# Mutating an antibody Fv against an EthD domain-containing protein

The target is an EthD domain-containing protein from leotiomyceta, possibly a single domain of it: MGFNATVLYPNEPDTTFDMKYYLSNHMPLVEERFKKYGLKSWEVIQFYDTAAGGSSAQQQKQSGEEKPPFVTGCTLVWDSPDQLGAAMSSEDAKPVLDDIKNFCNKGPVFLGGQVVGKSST

The starting antibody Fv, numbered sequentially along each chain: VH: EVQLVESGGGLVKPGGSLRLSCAASGFFFPLDEMHWVRQTPEKRLEWVATIENIFENTYFPDSVKGRFTISRDNAKNSLYLQMNSLRAEDTAVYYCARLPLYIGFVDPNDGNVWGQGTTVTVSS VL: DIVMTQTPLSLSVTPGQPASISCKSSQRVREKFGNIQFNWYLQKPGQSPQLLIYYASNRASGVPDRFSGSGSGTDFTLKISRVEAEDVGVYYCMQSDDHVLTFGGGTKVEIK

In silico complex, binder last:
Amino acid sequence: MGFNATVLYPNEPDTTFDMKYYLSNHMPLVEERFKKYGLKSWEVIQFYDTAAGGSSAQQQKQSGEEKPPFVTGCTLVWDSPDQLGAAMSSEDAKPVLDDIKNFCNKGPVFLGGQVVGKSST
Amino acid sequence: EVQLVESGGGLVKPGGSLRLSCAASGFFFPLDEMHWVRQTPEKRLEWVATIENIFENTYFPDSVKGRFTISRDNAKNSLYLQMNSLRAEDTAVYYCARLPLYIGFVDPNDGNVWGQGTTVTVSS
Amino acid sequence: DIVMTQTPLSLSVTPGQPASISCKSSQRVREKFGNIQFNWYLQKPGQSPQLLIYYASNRASGVPDRFSGSGSGTDFTLKISRVEAEDVGVYYCMQSDDHVLTFGGGTKVEIK
């Protein structure tokens, strides 16, 4: 079974997040620096306010109280927690973490977990 | 295993200065905040300073604000506390600590670490 | 300014008997993503403080199941179902609110 790290960037009133930089600069850097420790893949999700609805929803009840708690998430796929620990404790982690200031003004939340189920198809 | 080792404590006269150092070894998770906490002779624990790891914002209680500064050198895995204008009530054992209460990267036990402490005595 | 009040200040307990420590916050303790920003620490004689309970109710790794934490809002309790000699030390509660930490005054536990 695999081990995933999920990185979540908080959605606060003054949060800024540069998705173009994240995908074009940060994620290539992450892949370059972490692949040798066993990083298998990554996936980035942009969260949006589901309370706002689709194109027909011009609602004015949105005051930030119903915002999603995070603006962006990234899942990093590994085979074991030892691989992730080696990457994060290495000199290669420093430039990855130092780059966060270039796309976000809020520190991320990290969640690590063992994969306990997945589709085999 | 993560270890934190404090140094730089000693005897100093009121009004003097000391710089405490904290060296981290083992796994180091730079996204978590680092703290200084002191233990008074009466065995009270008092928070002294916090530094965020990425944006390096700093936070202090009113009792030390303006007299103490906290800094971090990520290249050396080190944390520092500069203490100026020391007073008798600053006499304590000073601990550096990594005390994640938020959501940790790994098991909270791996992220919750105290050093052994370094003693500061402010006395004429 | 948050004040954390621990009671009692000390306990003298016969081995095998239960013990209970209360910690009351002057303000509601902050929750982030469902996690109560409240921990219990134990400082054994001659040692640094060590994590005992995190997020109010979760035992840290290696902590025996005779320790349990509970509470929310402003009132928190640490219970030891059967006190043993190795449980001697000073117990501290702690809360965090936007990078500010506040400790309780401590509860000394002794075996009589």

All structures and outcomes here are computed predictions, and none has been confirmed by experiment.

## Heavy phenylalanine 27 to glutamate, phenylalanine 28 to methionine and isoleucine 54 to tryptophan

What happens when CDR-H1 loses two aromatic side chains and CDR-H2 gains one?

Result: The variant scores below the starting design, which remains the incumbent. Neither can be placed reliably on the target, so contacts cannot explain the difference.

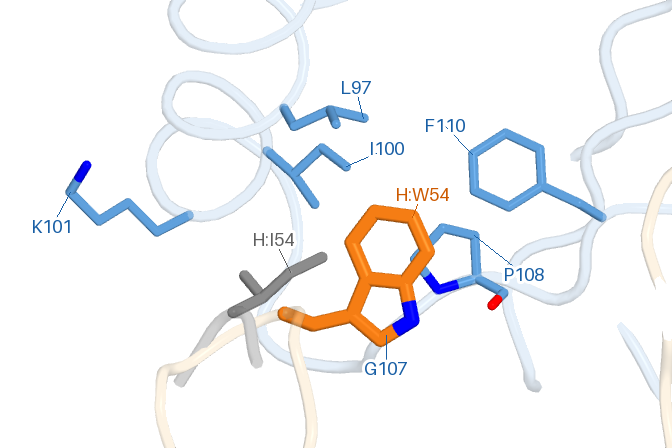
Heavy isoleucine 54 to tryptophan, with the old side chain gray, the new one orange and target residues, including Leu97, Ile100 and Phe110, blue. Dashes in these pictures mark polar contacts in a single prediction; the description keeps to bonds found in a majority of the models.

## Heavy proline 30 to arginine, leucine 31 to isoleucine and valine 106 to phenylalanine

How does a reshaped, more positive CDR-H1 fare alongside a new ring in CDR-H3?

Result: The modelled interface improves, and all three mutations carry forward. A defined binding mode emerges. Heavy Arg30 hydrogen-bonds to the backbone of target Ser90 and lies against target Leu97. Heavy Ile31 meets hydrophobic target Met88, Leu97 and Phe110, while heavy Phe106 touches target Phe3. Burying nonpolar surface probably helps, though no single mutation can claim the gain.

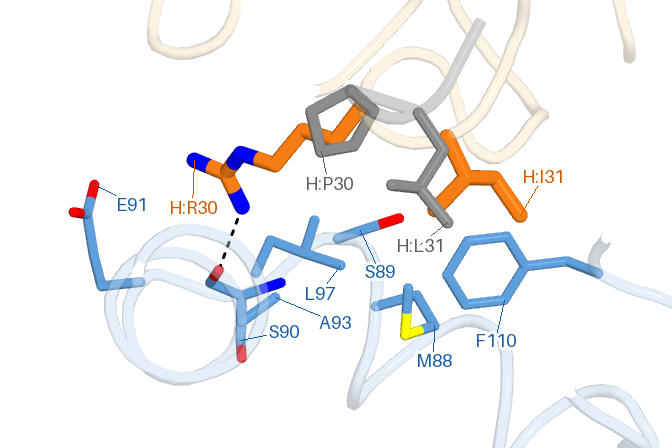
Heavy leucine 31 to isoleucine and proline 30 to arginine, near target Met88, Ser90, Leu97 and Phe110.

## Heavy phenylalanine 55 to histidine, light phenylalanine 33 to tyrosine and light histidine 99 to glycine

What do more polar rings in CDR-H2 and CDR-L1 do, together with glycine in CDR-L3?

Result: The variant scores level with the incumbent and is set aside. Heavy His55 keeps phenylalanine's contacts with target Lys101, Asn105 and Lys106, loses target Gly107 and hydrogen-bonds to the backbone of target Cys104. Light Tyr33 keeps target Phe70 and trades target Pro69 for Val109. Light position 99 makes no lasting contact either way.

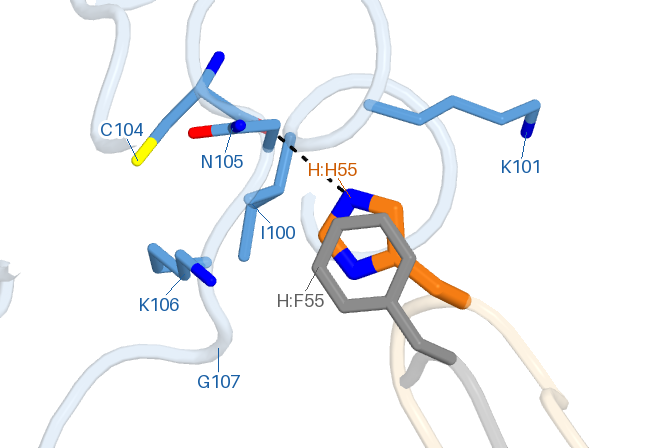
Heavy phenylalanine 55 to histidine, beside target Lys101, Cys104, Asn105 and Lys106.

## Heavy phenylalanine 27 to serine, isoleucine 31 to methionine and phenylalanine 55 to aspartate

What if small polar residues replace rings in CDR-H1 and CDR-H2, and heavy position 31 becomes more flexible?

Result: The modelled interface deteriorates sharply, leaving no reliable binding mode. In the incumbent, heavy Phe27 only grazes target Ser89, whereas heavy Ile31 and Phe55 are well packed. Disturbing those two seems the likelier cause.

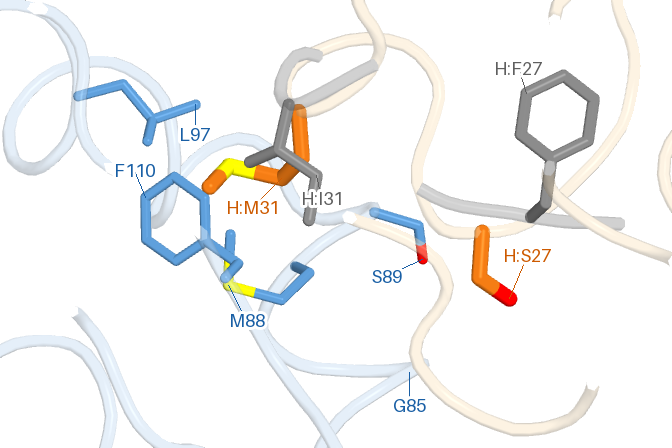
Heavy isoleucine 31 to methionine and phenylalanine 27 to serine, near target Met88, Ser89 and Leu97.

## Light phenylalanine 33 to valine

Does side-chain size matter at this CDR-L1 position?

Result: Predicted affinity is essentially unchanged, and the incumbent stays. Light Val33 rests on target Pro69 and Phe70 as the ring does, suggesting that a smaller nonpolar group suffices for this loop. Elsewhere, heavy Ile54 takes over target Leu97 from heavy Ile31 and releases target Pro108.

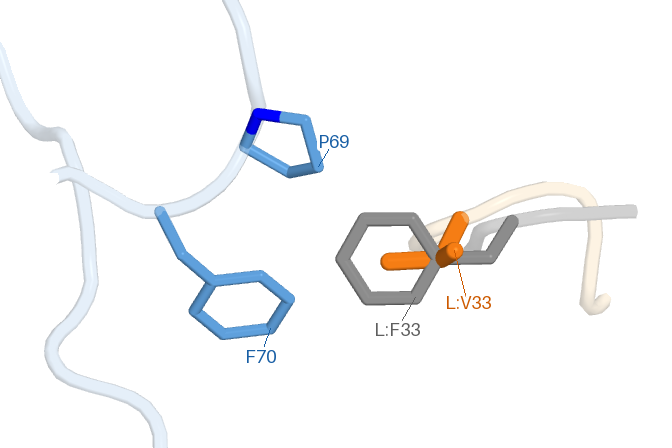
Light phenylalanine 33 to valine, beside target Pro69 and Phe70.

## Heavy phenylalanine 27 to tyrosine, isoleucine 54 to phenylalanine and phenylalanine 55 to glutamate

What follows when CDR-H1 gains a hydroxyl and CDR-H2 presents a ring followed by an acid?

Result: This variant scores far below the incumbent. Its placement becomes uncertain, whereas the incumbent seats heavy Ile54 on target Ile100, Pro108 and Phe110, and heavy Phe55 along the adjoining loop. Nearby target lysines might seem to invite glutamate, but any attraction appears insufficient in this combination.

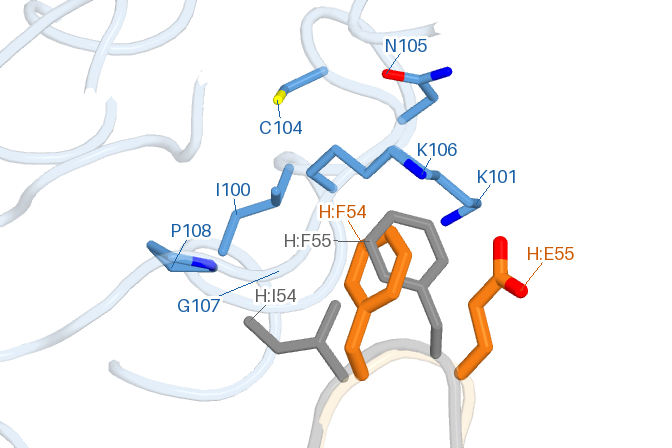
Heavy isoleucine 54 to phenylalanine and phenylalanine 55 to glutamate, near target Ile100, Lys101, Lys106 and Pro108.

## Heavy phenylalanine 28 to glutamate, arginine 30 to leucine and asparagine 53 to tyrosine

How does a more negative CDR-H1 combine with another ring in CDR-H2?

Result: The mutations are expected to reduce affinity. Heavy Phe28 covers target Leu84, Gly85 and Met88, while its replacement sits near target Glu91, where like charges probably repel. Heavy Leu30 loses arginine's hold on target Ser90 and Leu97. Heavy Tyr53 reaches target Leu97, where asparagine only brushes target Phe110, but apparently cannot compensate.

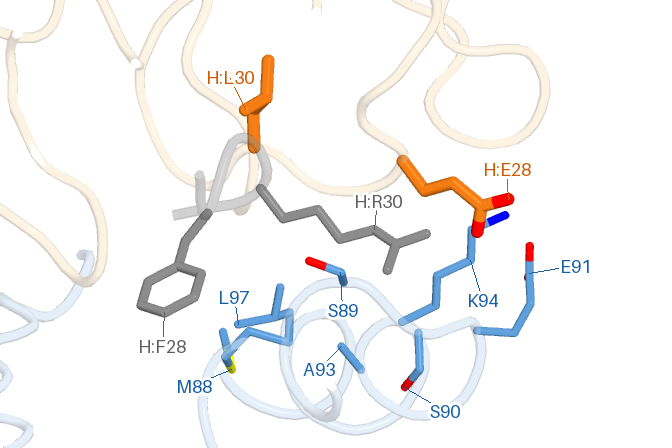
Heavy arginine 30 to leucine and phenylalanine 28 to glutamate, near target Met88, Ser90, Glu91 and Leu97.

## Heavy tyrosine 102 to isoleucine, heavy phenylalanine 105 to serine and light phenylalanine 33 to tyrosine

What happens when CDR-H3 sheds two rings and CDR-L1 gains a hydroxyl?

Result: The variant scores above the incumbent and replaces it. Heavy Ser105 forms a backbone-to-backbone hydrogen bond with target Gly112, which phenylalanine only skims. Heavy Ile102 retains just a trace of tyrosine's packing, losing target Val109 and grazing target Leu111. Light Tyr33 shifts from target Pro69 to Val109, and heavy Phe106 gains target Leu84. A slimmer CDR-H3 may fit the target strand more closely, although the mutations' contributions cannot be separated.

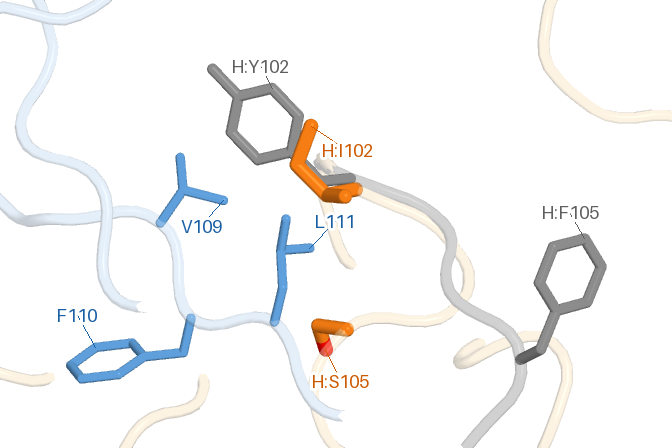
Heavy phenylalanine 105 to serine and tyrosine 102 to isoleucine, near target Val109, Phe110 and Leu111, with the old binder overlaid on the new pose.

## Heavy isoleucine 31 to leucine, isoleucine 54 to leucine and phenylalanine 106 to tyrosine

What does one conservative mutation in each heavy CDR do?

Result: The modelled interface deteriorates greatly. Heavy Phe106 nestles among target Ala5, Leu84, Phe110, Leu111 and Gly112, but tyrosine only grazes the last. Heavy Leu31 trades target Leu97 for Met88, and heavy Leu54 picks up target Leu97. A hydroxyl may be costly in the ring's nonpolar site, though the leucines could also contribute.

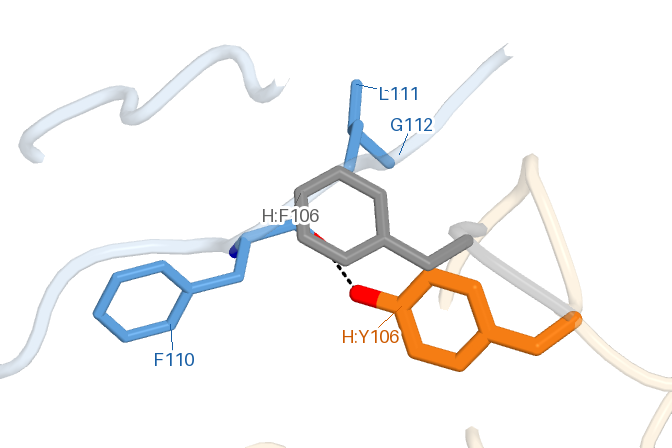
Heavy phenylalanine 106 to tyrosine, near target Phe110, Leu111 and Gly112, with the old binder overlaid on the new pose.

## Heavy arginine 30 to proline

What if this CDR-H1 position alone returns to its starting residue?

Result: The reversion is expected to reduce affinity. Proline loses the hydrogen bond to target Ser90 and scarcely reaches target Leu97, although heavy Ile102 gains target Val109. Arginine therefore contributes in its own right, probably because its length lets it lie against the target helix.

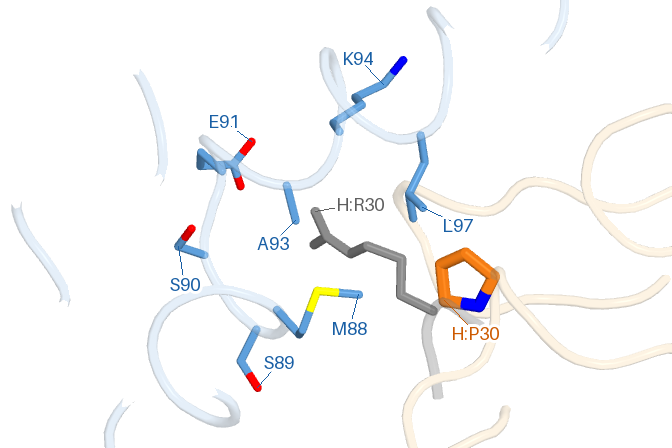
Heavy arginine 30 to proline, near target Ser90, Lys94 and Leu97.

## Heavy phenylalanine 28 to tyrosine, heavy phenylalanine 55 to tryptophan and light tyrosine 33 to phenylalanine

Are aromatic residues interchangeable in CDR-H1, CDR-H2 and CDR-L1?

Result: The variant scores far below the incumbent and has no dependable placement. The incumbent's rings touch target Gly85, the target loop around Asn105, and target Phe70 and Val109, respectively. Light Phe33 is tolerated in earlier designs, so added bulk on the heavy chain is the more plausible cause.

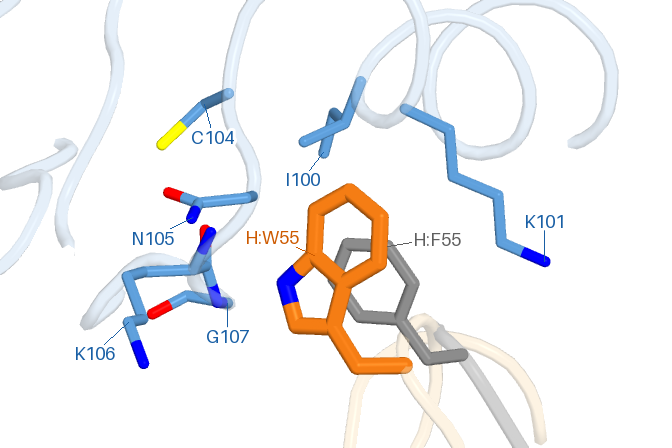
Heavy phenylalanine 55 to tryptophan, beside target Lys101, Asn105 and Lys106.

## Heavy arginine 30 to asparagine, phenylalanine 55 to glutamine and serine 105 to glycine

How do amides in CDR-H1 and CDR-H2 fare with a more flexible CDR-H3?

Result: Together they are expected to reduce affinity greatly. Heavy Asn30 loses the bond to target Ser90 and only brushes target Lys94 and Leu97, while heavy Gly105 loses the bond to target Gly112. Heavy Gln55 hydrogen-bonds to the backbone of target Cys104 but packs against target Asn105 alone. That bond seemingly cannot repay the combined losses.

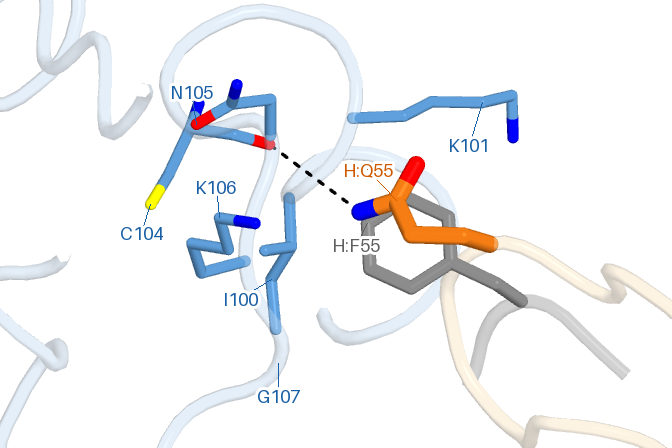
Heavy phenylalanine 55 to glutamine, beside target Lys101, Cys104 and Asn105.

## Heavy phenylalanine 106 to leucine

What changes when this CDR-H3 ring becomes an aliphatic side chain?

Result: The modelled interface holds steady, and the incumbent is retained. Leucine keeps target Phe110 and Leu111 while giving up target Ala5, Leu84 and Gly112, and heavy Ile102 gains target Val109. Hydrophobic contact with the strand may matter more than aromaticity.

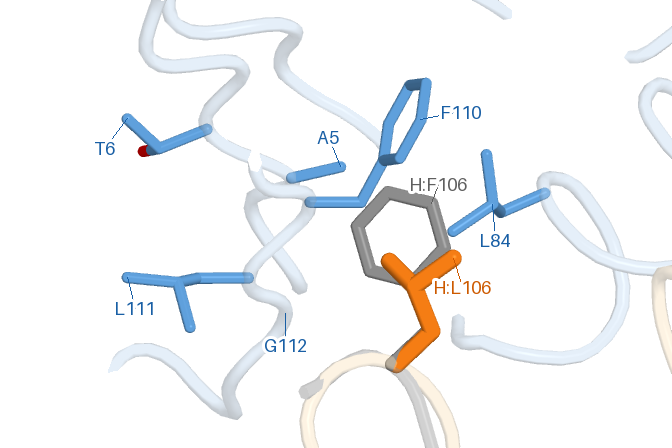
Heavy phenylalanine 106 to leucine, among target Ala5, Leu84, Phe110 and Leu111.

## Heavy phenylalanine 55 to asparagine

What does a short amide do on its own in CDR-H2?

Result: This variant scores far below the incumbent. Asparagine abandons target Lys101, Asn105 and Lys106 and hardly reaches target Gly107. Heavy Arg30 also loses its bond to target Ser90. The amide probably offers too little surface to cover this loop.

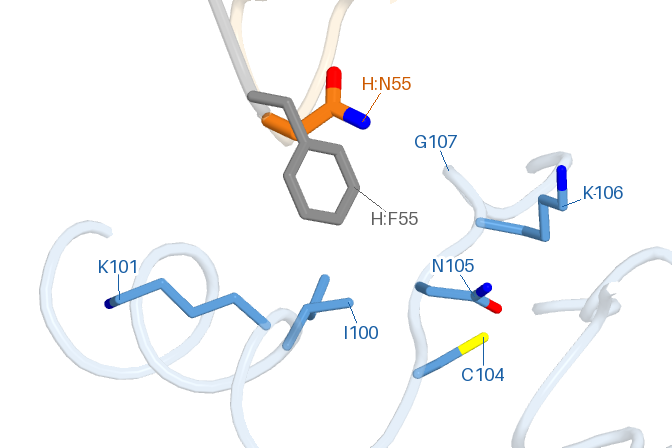
Heavy phenylalanine 55 to asparagine, beside target Lys101, Asn105 and Gly107.

## Heavy phenylalanine 55 to threonine, serine 105 to glycine and phenylalanine 106 to valine

What comes of shrinking side chains in both CDR-H2 and CDR-H3?

Result: The modelled interface deteriorates severely, and no binding mode is trustworthy. Removing the rings that cover the target loop around Asn105 and the target strand around Phe110 plausibly leaves too little packing, and glycine may loosen CDR-H3.

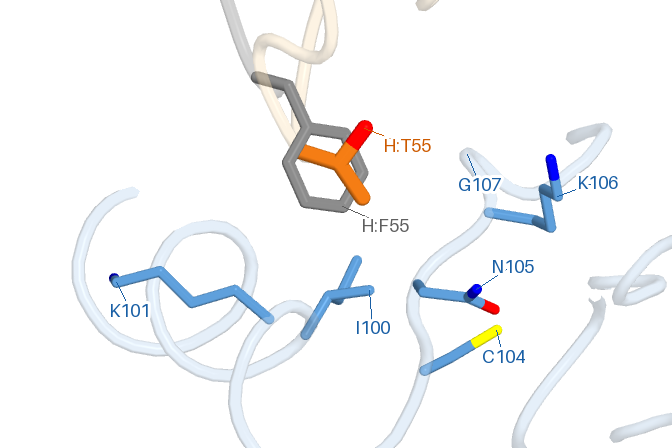
Heavy phenylalanine 55 to threonine, beside target Lys101, Asn105 and Lys106.

## Heavy phenylalanine 55 to leucine

Can an aliphatic side chain stand in for the CDR-H2 ring?

Result: The mutation is expected to reduce affinity, though less than asparagine does. Leucine keeps target Lys101, Asn105 and Lys106 and loses target Gly107. The contacts alone explain little, but a branched side chain may fit this surface less snugly than a flat ring.

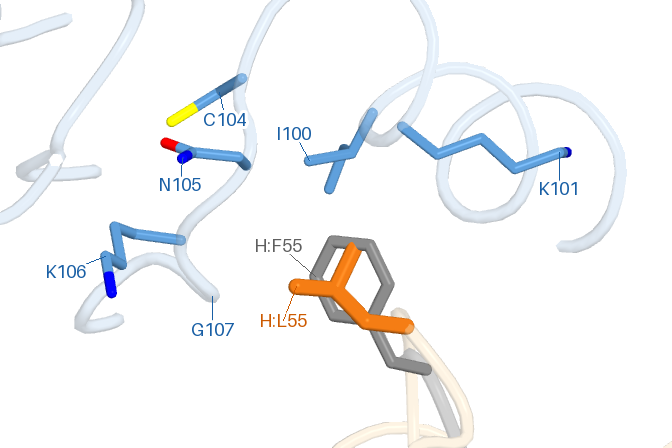
Heavy phenylalanine 55 to leucine, beside target Lys101, Lys106 and Gly107.

## Heavy phenylalanine 55 to histidine

How does a smaller, polar ring fare as the only mutation in CDR-H2?

Result: Histidine is expected to enhance affinity, and the variant becomes the incumbent. It keeps the same target contacts as leucine and adds a hydrogen bond to the backbone of target Cys104. Heavy Arg30 exchanges its bond to target Ser90 for packing against target Lys94. Histidine probably succeeds by combining a compact, flat face with a hydrogen-bonding nitrogen. Its earlier neutral showing involves a different CDR-H3 and accompanying light mutations, so context appears to matter.

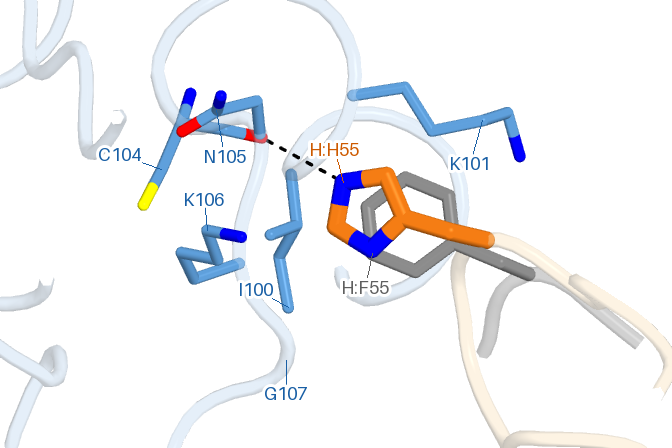
Heavy phenylalanine 55 to histidine, beside target Lys101, Cys104, Asn105 and Lys106.

## What this target wants from a binder

The best design overall is this last variant: VH: EVQLVESGGGLVKPGGSLRLSCAASGFFFRIDEMHWVRQTPEKRLEWVATIENIHENTYFPDSVKGRFTISRDNAKNSLYLQMNSLRAEDTAVYYCARLPLIIGSFDPNDGNVWGQGTTVTVSS VL: DIVMTQTPLSLSVTPGQPASISCKSSQRVREKYGNIQFNWYLQKPGQSPQLLIYYASNRASGVPDRFSGSGSGTDFTLKISRVEAEDVGVYYCMQSDDHVLTFGGGTKVEIK

It carries heavy Arg30, Ile31, His55, Ile102, Ser105 and Phe106, plus light Tyr33. It scores far above the starting design, and its interface is predicted with moderate confidence.

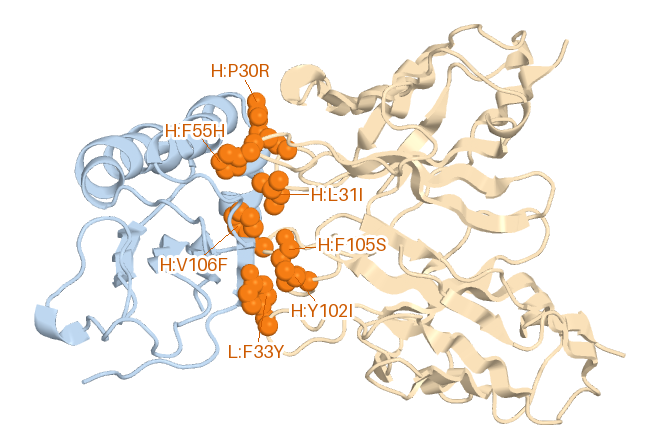
The final complex, with the target pale blue, the binder pale orange and side chains that differ from the start as orange spheres.

The predictions favor hydrophobic coverage of the target's helices and strand, mostly by the heavy chain. Heavy Phe28 covers target Gly85 and Met88, heavy Ile31 covers target Leu97 and Phe110, and heavy Ile54 covers target Leu97 and Ile100. Heavy Phe106 sits among target Ala5, Leu84, Met88, Phe110 and Leu111 and pairs its backbone with target Phe110, with leucine scoring similarly. Light position 33, beside target Pro69 and Phe70, appears more permissive.

Two positions favor particular shapes. Heavy position 30 prefers a long arginine that reaches target Lys94 and Leu97. Heavy position 55 prefers a compact ring, best of all histidine, which packs against target Lys101, Asn105 and Lys106 while bonding to the backbone of target Cys104.

The predictions disfavor proline at heavy position 30 and asparagine or leucine at heavy position 55. With less certainty, because these mutations appear only in combinations, they also argue against an acid at heavy position 28, tyrosine at heavy position 106, and acids, glutamine, threonine or tryptophan at heavy position 55.